Designing a nanobody against a Rhizobium PaaA-like domain

How does a binder grip a surface that is partly oily and partly charged? The site on this target, a PaaA-like N-terminal domain-containing protein from Rhizobium, brings together a strand, helices and proline-containing loops, with aspartates and lysines close to nonpolar side chains. Covering nonpolar surface is generally favorable, but a polar group stripped of its water needs a new partner.

Target sequence: MHYFKPSLKRSHQVFVAGDGSIWIGKDSGKSKKIIQSPPPWVTGLVSKLDGEHTIPRILSELKSERYDLTKCDVQDFVSALAGCGLIEES

Starting nanobody: QVQLQESGGGLVQAGGSLRLSCAASGTLSSSNIMGWYRQAPGKERELVASINSGGRTNYADSVKGRFTISRDNAKNTVYLQMNSLKPEDTAVYYCAVLDVNLDEDIRLVWYWGQGTQVTVSS

Computed backbone of the complex, before any changes:
């Protein structure tokens, strides 16, 4: 599935821990989703999954933050998040 | 716990070739992405190439046509064939594996090797 303006599910909140892990979950606290030890570009990508950025724009912004990524790297990670049920369906 | 063991780095003349290997020990989910990152002095660690469990590959523009990533799923091993090496390829190369665990607590975990030095002399 290709995403025009990918967004994390609105029912979920994002917290970046001091060790760099990214915690995504509902306020209930039962089903936590954890991204552990990510490369820095992943943290930058997650911050842009707000339904307001196209994939090319996300890539452009990440490149301006000095990450040498391709469009496919961004698409692949968004697809992984979608497979985990973390992305709003369009 | 997954542990990564890299090998194959070293000193090589410009235009030469090296082959990096990285064996993953432990249990990986069927849905994982293996890759290589590199870090030159004073620069951020950058993605060089990646390959998913189905064999689909991605490459940084700076290495396309010169580097080839491959994997052996039976051995949980990823390879990077580096041809036509340039001094600009000089860096510490890190093996990385993203493991996607879809149990009750979904976890996307990057495992990192300790790095292997590649030095390309002019």
């Amino acid at each position: 599935m290709h995403y025009f303006k990918p967004s994390l599910k609105r029912s979920h909140q994002v917290f970046v821990a001091g060790d760099g892990s990214i915690w995504i979950g509902k306020d209930s606290g039962k089903s936590k989703k954890i991204i552990q030890s990510p490369p820095p570009w992943v943290t930058g990508l997650v911050s842009k999954l707000d339904g307001e950025h196209t994939i090319p724009r996300i890539l452009s912004e990440l490149k301006s933050e000095r990450y040498d990524l391709t469009k496919c790297d961004v698409q692949d990670f968004v697809s992984a998040l979608a497979g985990c049920g973390l992305i709003e369906e369009s | 716990q997954v542990q990564l063991q890299e090998s194959g780095g070293g000193l090589v003349q410009a235009g030469g070739s090296l082959r990096l290997s990285c064996a993953a020990s432990g249990t990986l989910s069927s849905s994982n992405i293996m890759g290589w990152y590199r870090q030159a002095p004073g620069k951020e660690r950058e993605l060089v190439a990646s390959i998913n469990s189905g064999g689909r590959t991605n490459y940084a523009d700076s290495v396309k046509g010169r580097f080839t990533i491959s994997r052996d799923n039976a051995k949980n091993t990823v390879y990077l064939q580096m041809n036509s090496l340039k001094p600009e390829d000089t860096a510490v190369y890190y093996c990385a594996v993203l493991d996607v665990n879809l149990d009750e607590d979904i976890r996307l975990v990057w495992y990192w090797g300790q790095g292997t030095q590649v030095t390309v002399s002019s």

Every structure and binding effect described here is computed, and none is measured. Residues are numbered sequentially along each chain, without an antibody numbering scheme. Each step makes mutations in the template, the best nanobody so far, and is compared with it.

At the start, the binder's CDR3 forms backbone hydrogen bonds with the target's strand at I34 and Q36 and lays side chains over the neighboring surface. CDR2 meets the target's D76, while framework residues reach its P39, W41, D68, L69 and D73.

What does L98F, in CDR3, do to the starting design? The variant ranks better and becomes the template. Leucine touches only the target's F77, whereas phenylalanine reaches both F77 and A80, so the larger, flat side chain probably covers this nonpolar helix face more fully. Elsewhere, the binder's L108 gains contact with the target's A80 and its E44 with P40, while its N58 loses a hydrogen bond to D76.

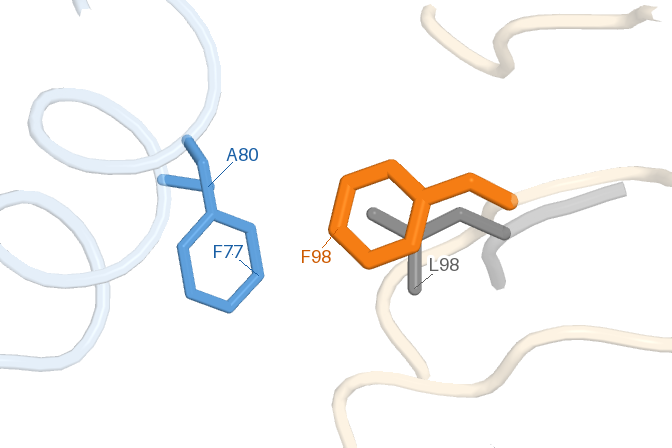
L98F beside the target's F77 and A80, with the old side chain in gray, the new one in orange and target residues in blue. In every panel, a dashed line is a polar contact in that particular model; the text goes by what most predictions agree on, which may be fewer bonds.

How does W110L, further along CDR3, compare? Predicted binding is far weaker, and the template stays. The tryptophan lies against the target's I35, S37, P38, P39, V42 and F77, and its backbone hydrogen-bonds with Q36. With leucine, no reliable binding arrangement emerges. Since both residues are hydrophobic, the likely difference is the broad indole ring, which can span prolines and their neighbors as leucine cannot.

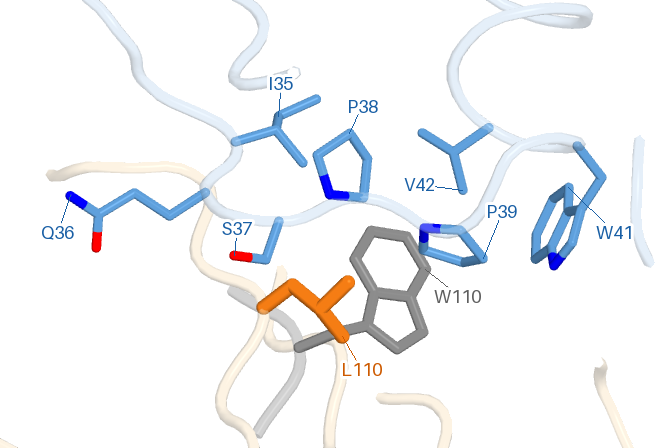
W110L with the target's stretch from I35 to P39, along with W41 and V42.

What happens with F98W? It ranks far worse and is dropped. Tryptophan touches the same target residues as phenylalanine, F77 and A80, but other contacts vanish: the binder's I106 loses its backbone hydrogen bond with the target's I34, R107 its hydrogen bond to Q36, and L108 its contact with A80. One plausible reading is that the double ring is too bulky here and disturbs the seating of CDR3.

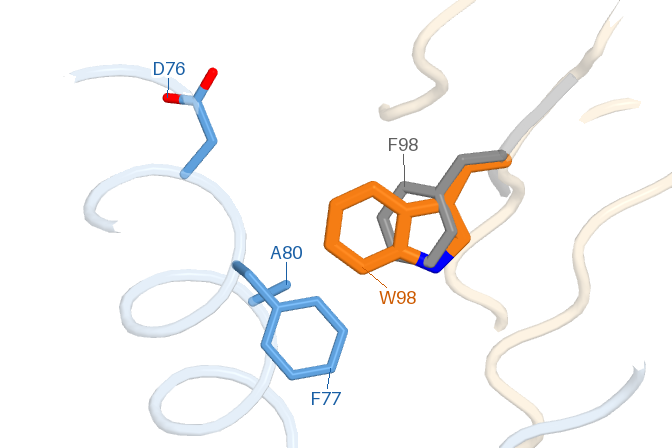
F98W next to the target's D76, F77 and A80.

How does the pair Y59E/L108M fare? It ranks about the same, and neither mutation is kept. Position 59, in CDR2, only grazes the target's T70 with either side chain. In CDR3, methionine 108 keeps the backbone hydrogen bonds with the target's I34 and Q36 and the contacts with I35 and C84, while trading F77 and A80 for L81. A flexible nonpolar chain seems able to stand in for leucine, although the two mutations are not assessed separately.

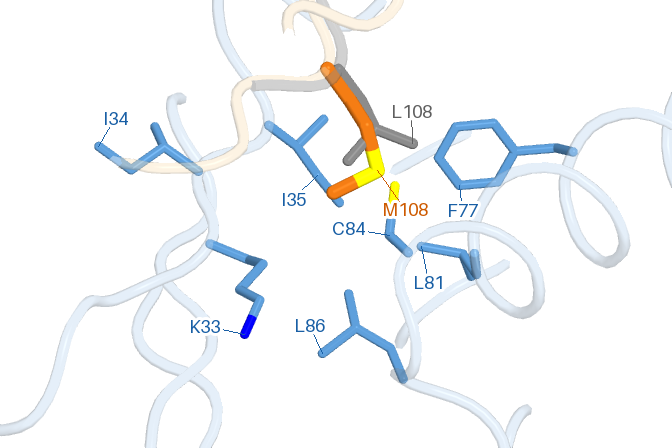
L108M among target residues including I35, F77, L81 and C84.

What is the effect of R107G in CDR3? Predicted binding is essentially unchanged, so the template stands. Arginine rests against the target's Q36 and hydrogen-bonds to it, while glycine merely brushes I34. The binder's neighboring I106 also loses its contacts with the target's K33 and C84 and its backbone bond with I34. These interactions appear dispensable, which suggests that the similar losses with F98W do not by themselves explain that result.

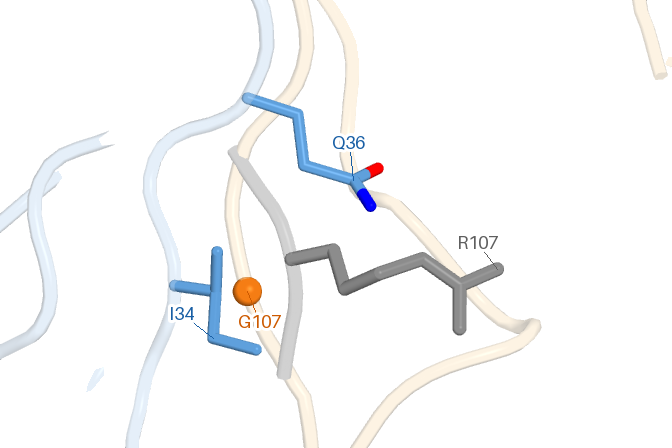
R107G alongside the target's I34 and Q36.

Where does L102R, also in CDR3, leave the design? It is a better predicted binder and takes over as the template. Leucine has no consistent contact with the target, and arginine only skims its G83 and C84. A charged side chain may suit this apparently exposed position better than an oily one, but such faint contacts do not account for the gain.

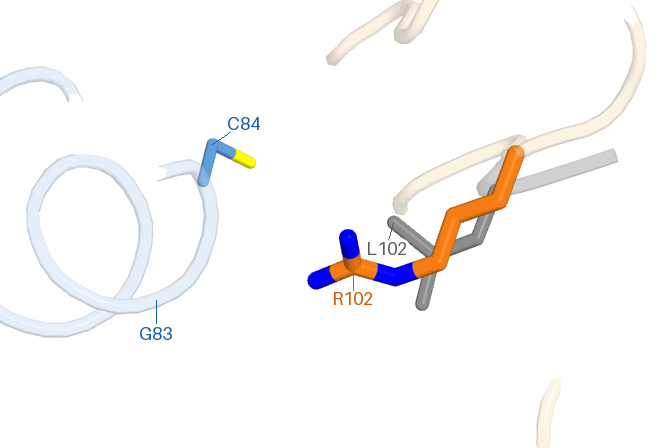
L102R near the target's G83 and C84.

What follows from making F98M/W110R together? The variant is a far poorer predicted binder and is set aside. The nanobody adopts a different pose, in which position 98 leaves the target's F77 and A80 for Q36. Arginine 110 gives up the tryptophan's place at the target's P38, P39, V42 and F77, instead touching C84 and forming hydrogen bonds with K33 and G83. Removing both aromatic rings probably leaves little to hold the original pose, but the loss cannot be divided between the mutations.

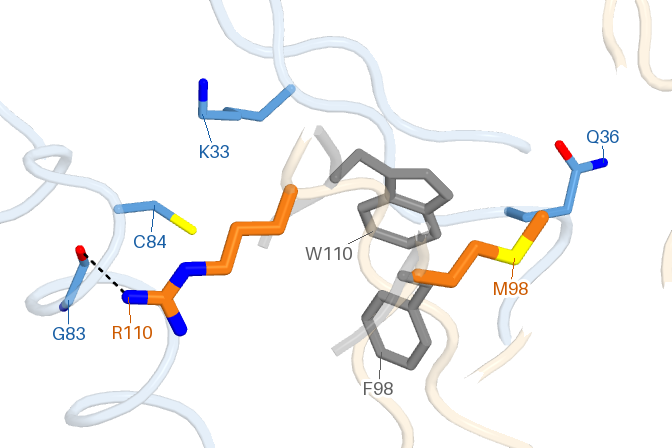
F98M/W110R with the target's K33, Q36, G83 and C84, the old binder laid onto the new pose.

How does the design respond to L108E? It ranks far worse, and leucine is retained. In the template, this residue nestles against the target's I35, A80 and C84 while its backbone pairs with I34 and Q36. The glutamate variant yields no dependable pose. Burying a carboxylate among nonpolar residues is costly, which would explain why glutamate fares so differently from the methionine tried earlier.

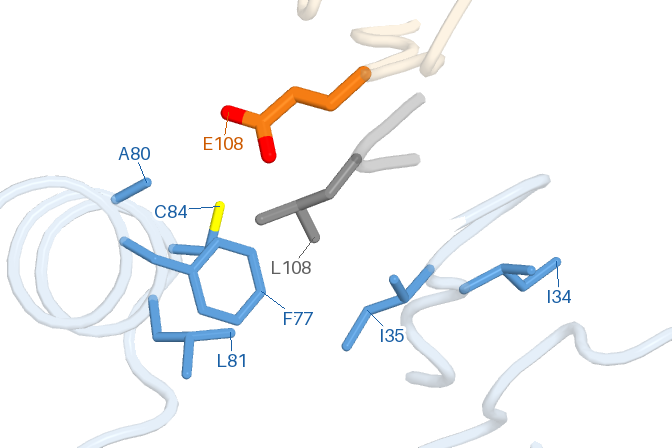
L108E laid onto the earlier design's pose, among target residues including I35, F77, A80, L81 and C84.

What does S50Y, in CDR2, bring? Predicted binding is much weaker, so serine stays. Serine hydrogen-bonds to the target's D73, and tyrosine bonds to both D73 and D76. The binder's R107 gains contact with the target's I34, but its N58 loses contact with D73 and its L108 with A80. The ring may crowd a space suited to a small side chain. An extra hydrogen bond is no guarantee of a better design.

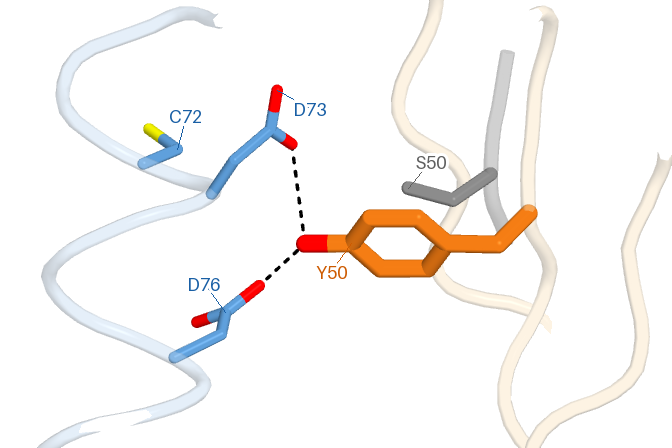
S50Y facing the target's C72, D73 and D76.

How does D105Q/W110L, a pair in CDR3, turn out? It ranks far worse and is not carried forward. In the template, D105 lies just within reach of the target's K32, and W110 covers S37 to P39, V42 and F77. No trustworthy pose is found for the variant. W110L alone had the same effect on an earlier template, so it is the likely cause, and little can be learned about D105Q.

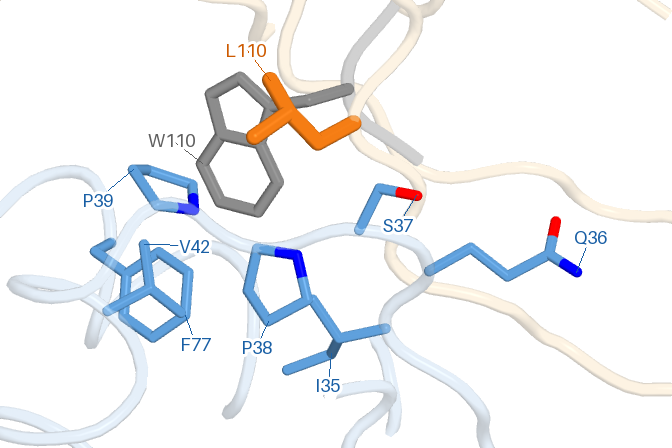
W110L with the target's I35 to P39, V42 and F77.

What comes of T57A/N101R, one mutation in CDR2 and one in CDR3? Predicted binding is stronger, and both enter the template. Neither position makes a lasting contact with the target before or after, so the contacts offer no explanation. Loop shape or the added positive charge could matter, but neither mutation can be credited on its own.

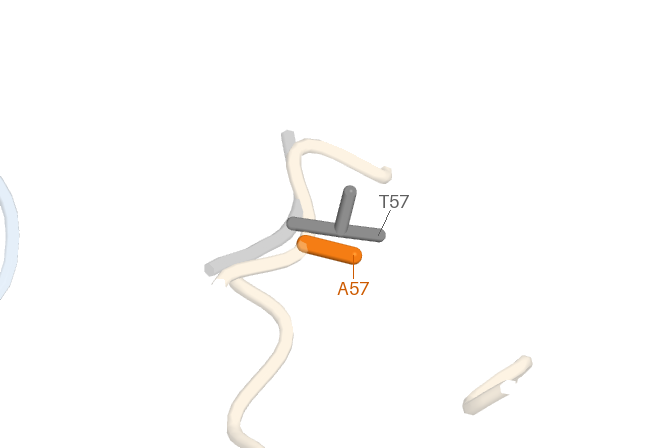
T57A, with no target residue close enough to be drawn.

Does Y59F change the ranking? The variant ranks about level with the template, which is kept. With or without its hydroxyl, the ring hardly reaches the target's T70. Together with the earlier glutamate, this suggests that the interface asks little of this CDR2 side chain.

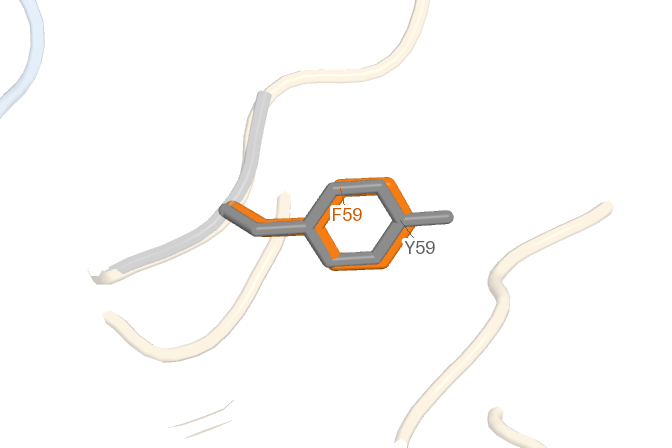
Y59F, with no target residue near enough to appear.

What about V109L, in CDR3? Predicted binding is about the same, and valine remains. Both side chains lean on the target's Q36. Elsewhere, the binder's D61 gains a salt bridge with the target's K63 and its L108 touches L81, but these additions bring no clear benefit.

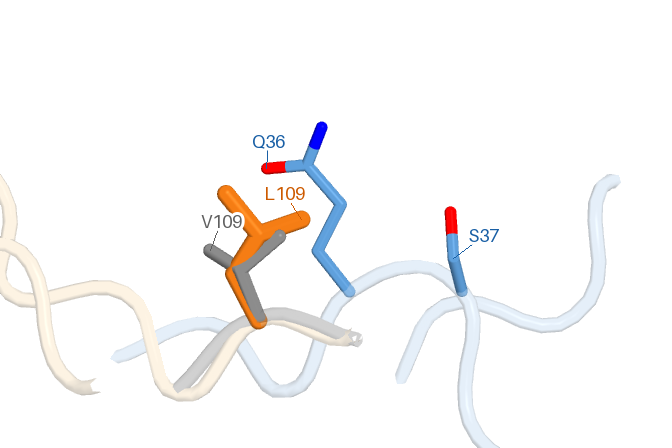
V109L beside the target's Q36 and S37.

And V109I at the same position? It is neither a better nor a poorer predicted binder, so the template is unchanged. Isoleucine, like valine, contacts only the target's Q36. Side chains along a strand alternate in direction, so this one probably points away from the nonpolar surface that the binder's L108 and W110 cover, leaving an extra carbon little to do.

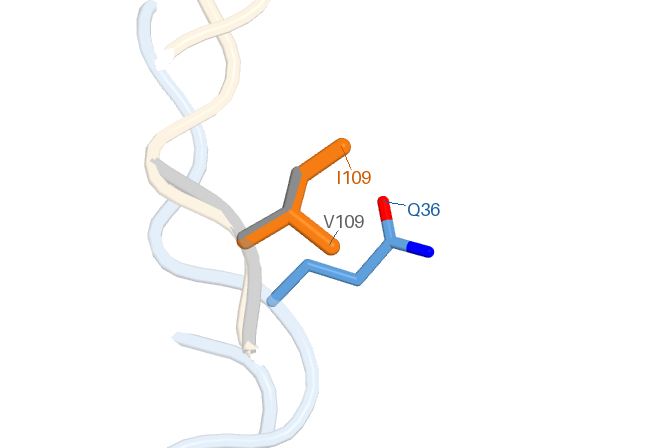
V109I against the target's Q36.

How does F98L behave in the current template? It ranks worse, and phenylalanine stays. The contacts with the target's F77 and A80 disappear, and leucine finds no stable replacement. The binder's framework also loses ground, at E44 with the target's Y67 and at A60 and S62 with D68. Hydrogen bonds from the binder's N58 to D76 and R102 to the G83 backbone, and a contact from L108 to L81, do not compensate. This reversal supports the idea that phenylalanine has the size this spot needs.

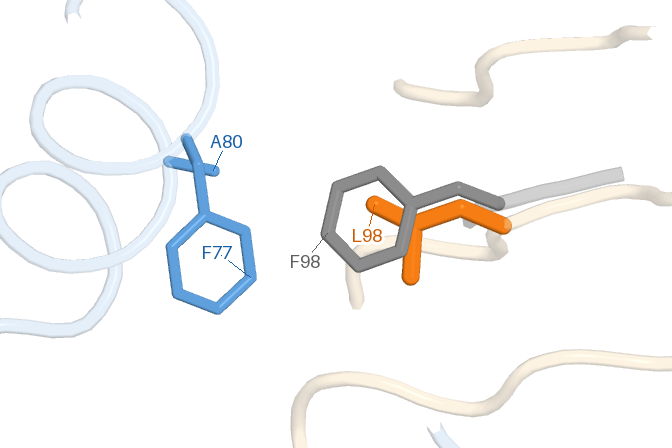
F98L opposite the target's F77 and A80.

What does I106D, in CDR3, do? The ranking is about the same, and the mutation is not adopted. Aspartate keeps the contacts with the target's K33 and C84 and the backbone bond with I34, and adds a salt bridge with K33. Meanwhile, the binder's L47 loses contact with the target's D73 and its L108 with F77. A salt bridge near the rim may do little more than repay the water it displaces.

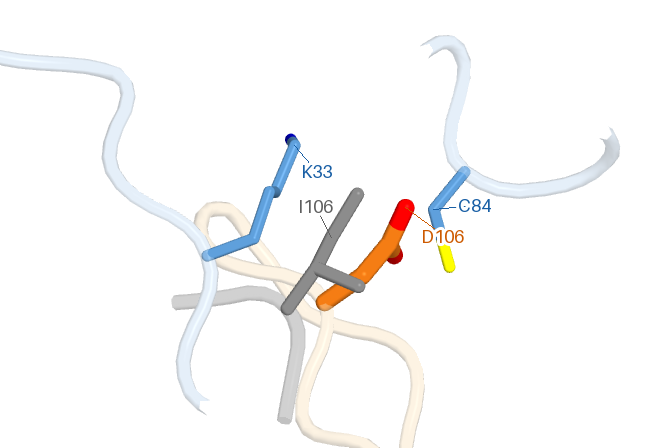
I106D next to the target's K33 and C84.

The best design overall carries T57A/L98F/N101R/L102R. It ranks far better than the start, and its interface is predicted with confidence.

Final nanobody: QVQLQESGGGLVQAGGSLRLSCAASGTLSSSNIMGWYRQAPGKERELVASINSGGRANYADSVKGRFTISRDNAKNTVYLQMNSLKPEDTAVYYCAVFDVRRDEDIRLVWYWGQGTQVTVSS

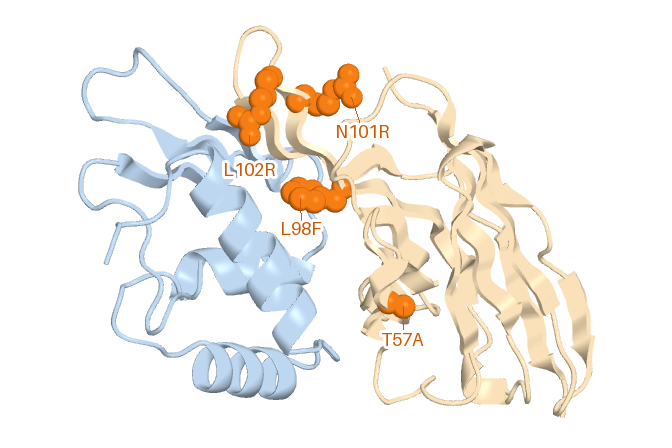
The final complex, with the target in pale blue, the binder in pale orange and the side chains that differ from the start as orange spheres.

For this target, the predictions favor a CDR3 that pairs its backbone with the target's strand at I34 and Q36 and presents three fitted nonpolar side chains. The binder's position 110 wants tryptophan over the target's P38, P39, V42 and F77. Position 108 wants leucine, or perhaps methionine, against I35 and C84. Position 98 wants phenylalanine on F77 and A80, where leucine seems too small and tryptophan too large.

Around this core, the models favor a small serine at binder position 50, facing the target's D73. The binder's R56 pairs with D76, and its Y37, L47 and W112 add framework contacts, though none of these is tested. Arginine at 102 and the T57A/N101R pair help for unclear reasons, while binder positions 59, 106, 107 and 109 tolerate the changes tried. The predictions argue against replacing the ring at 110, placing an acid at 108, or adding bulk at 50, even when it brings another hydrogen bond.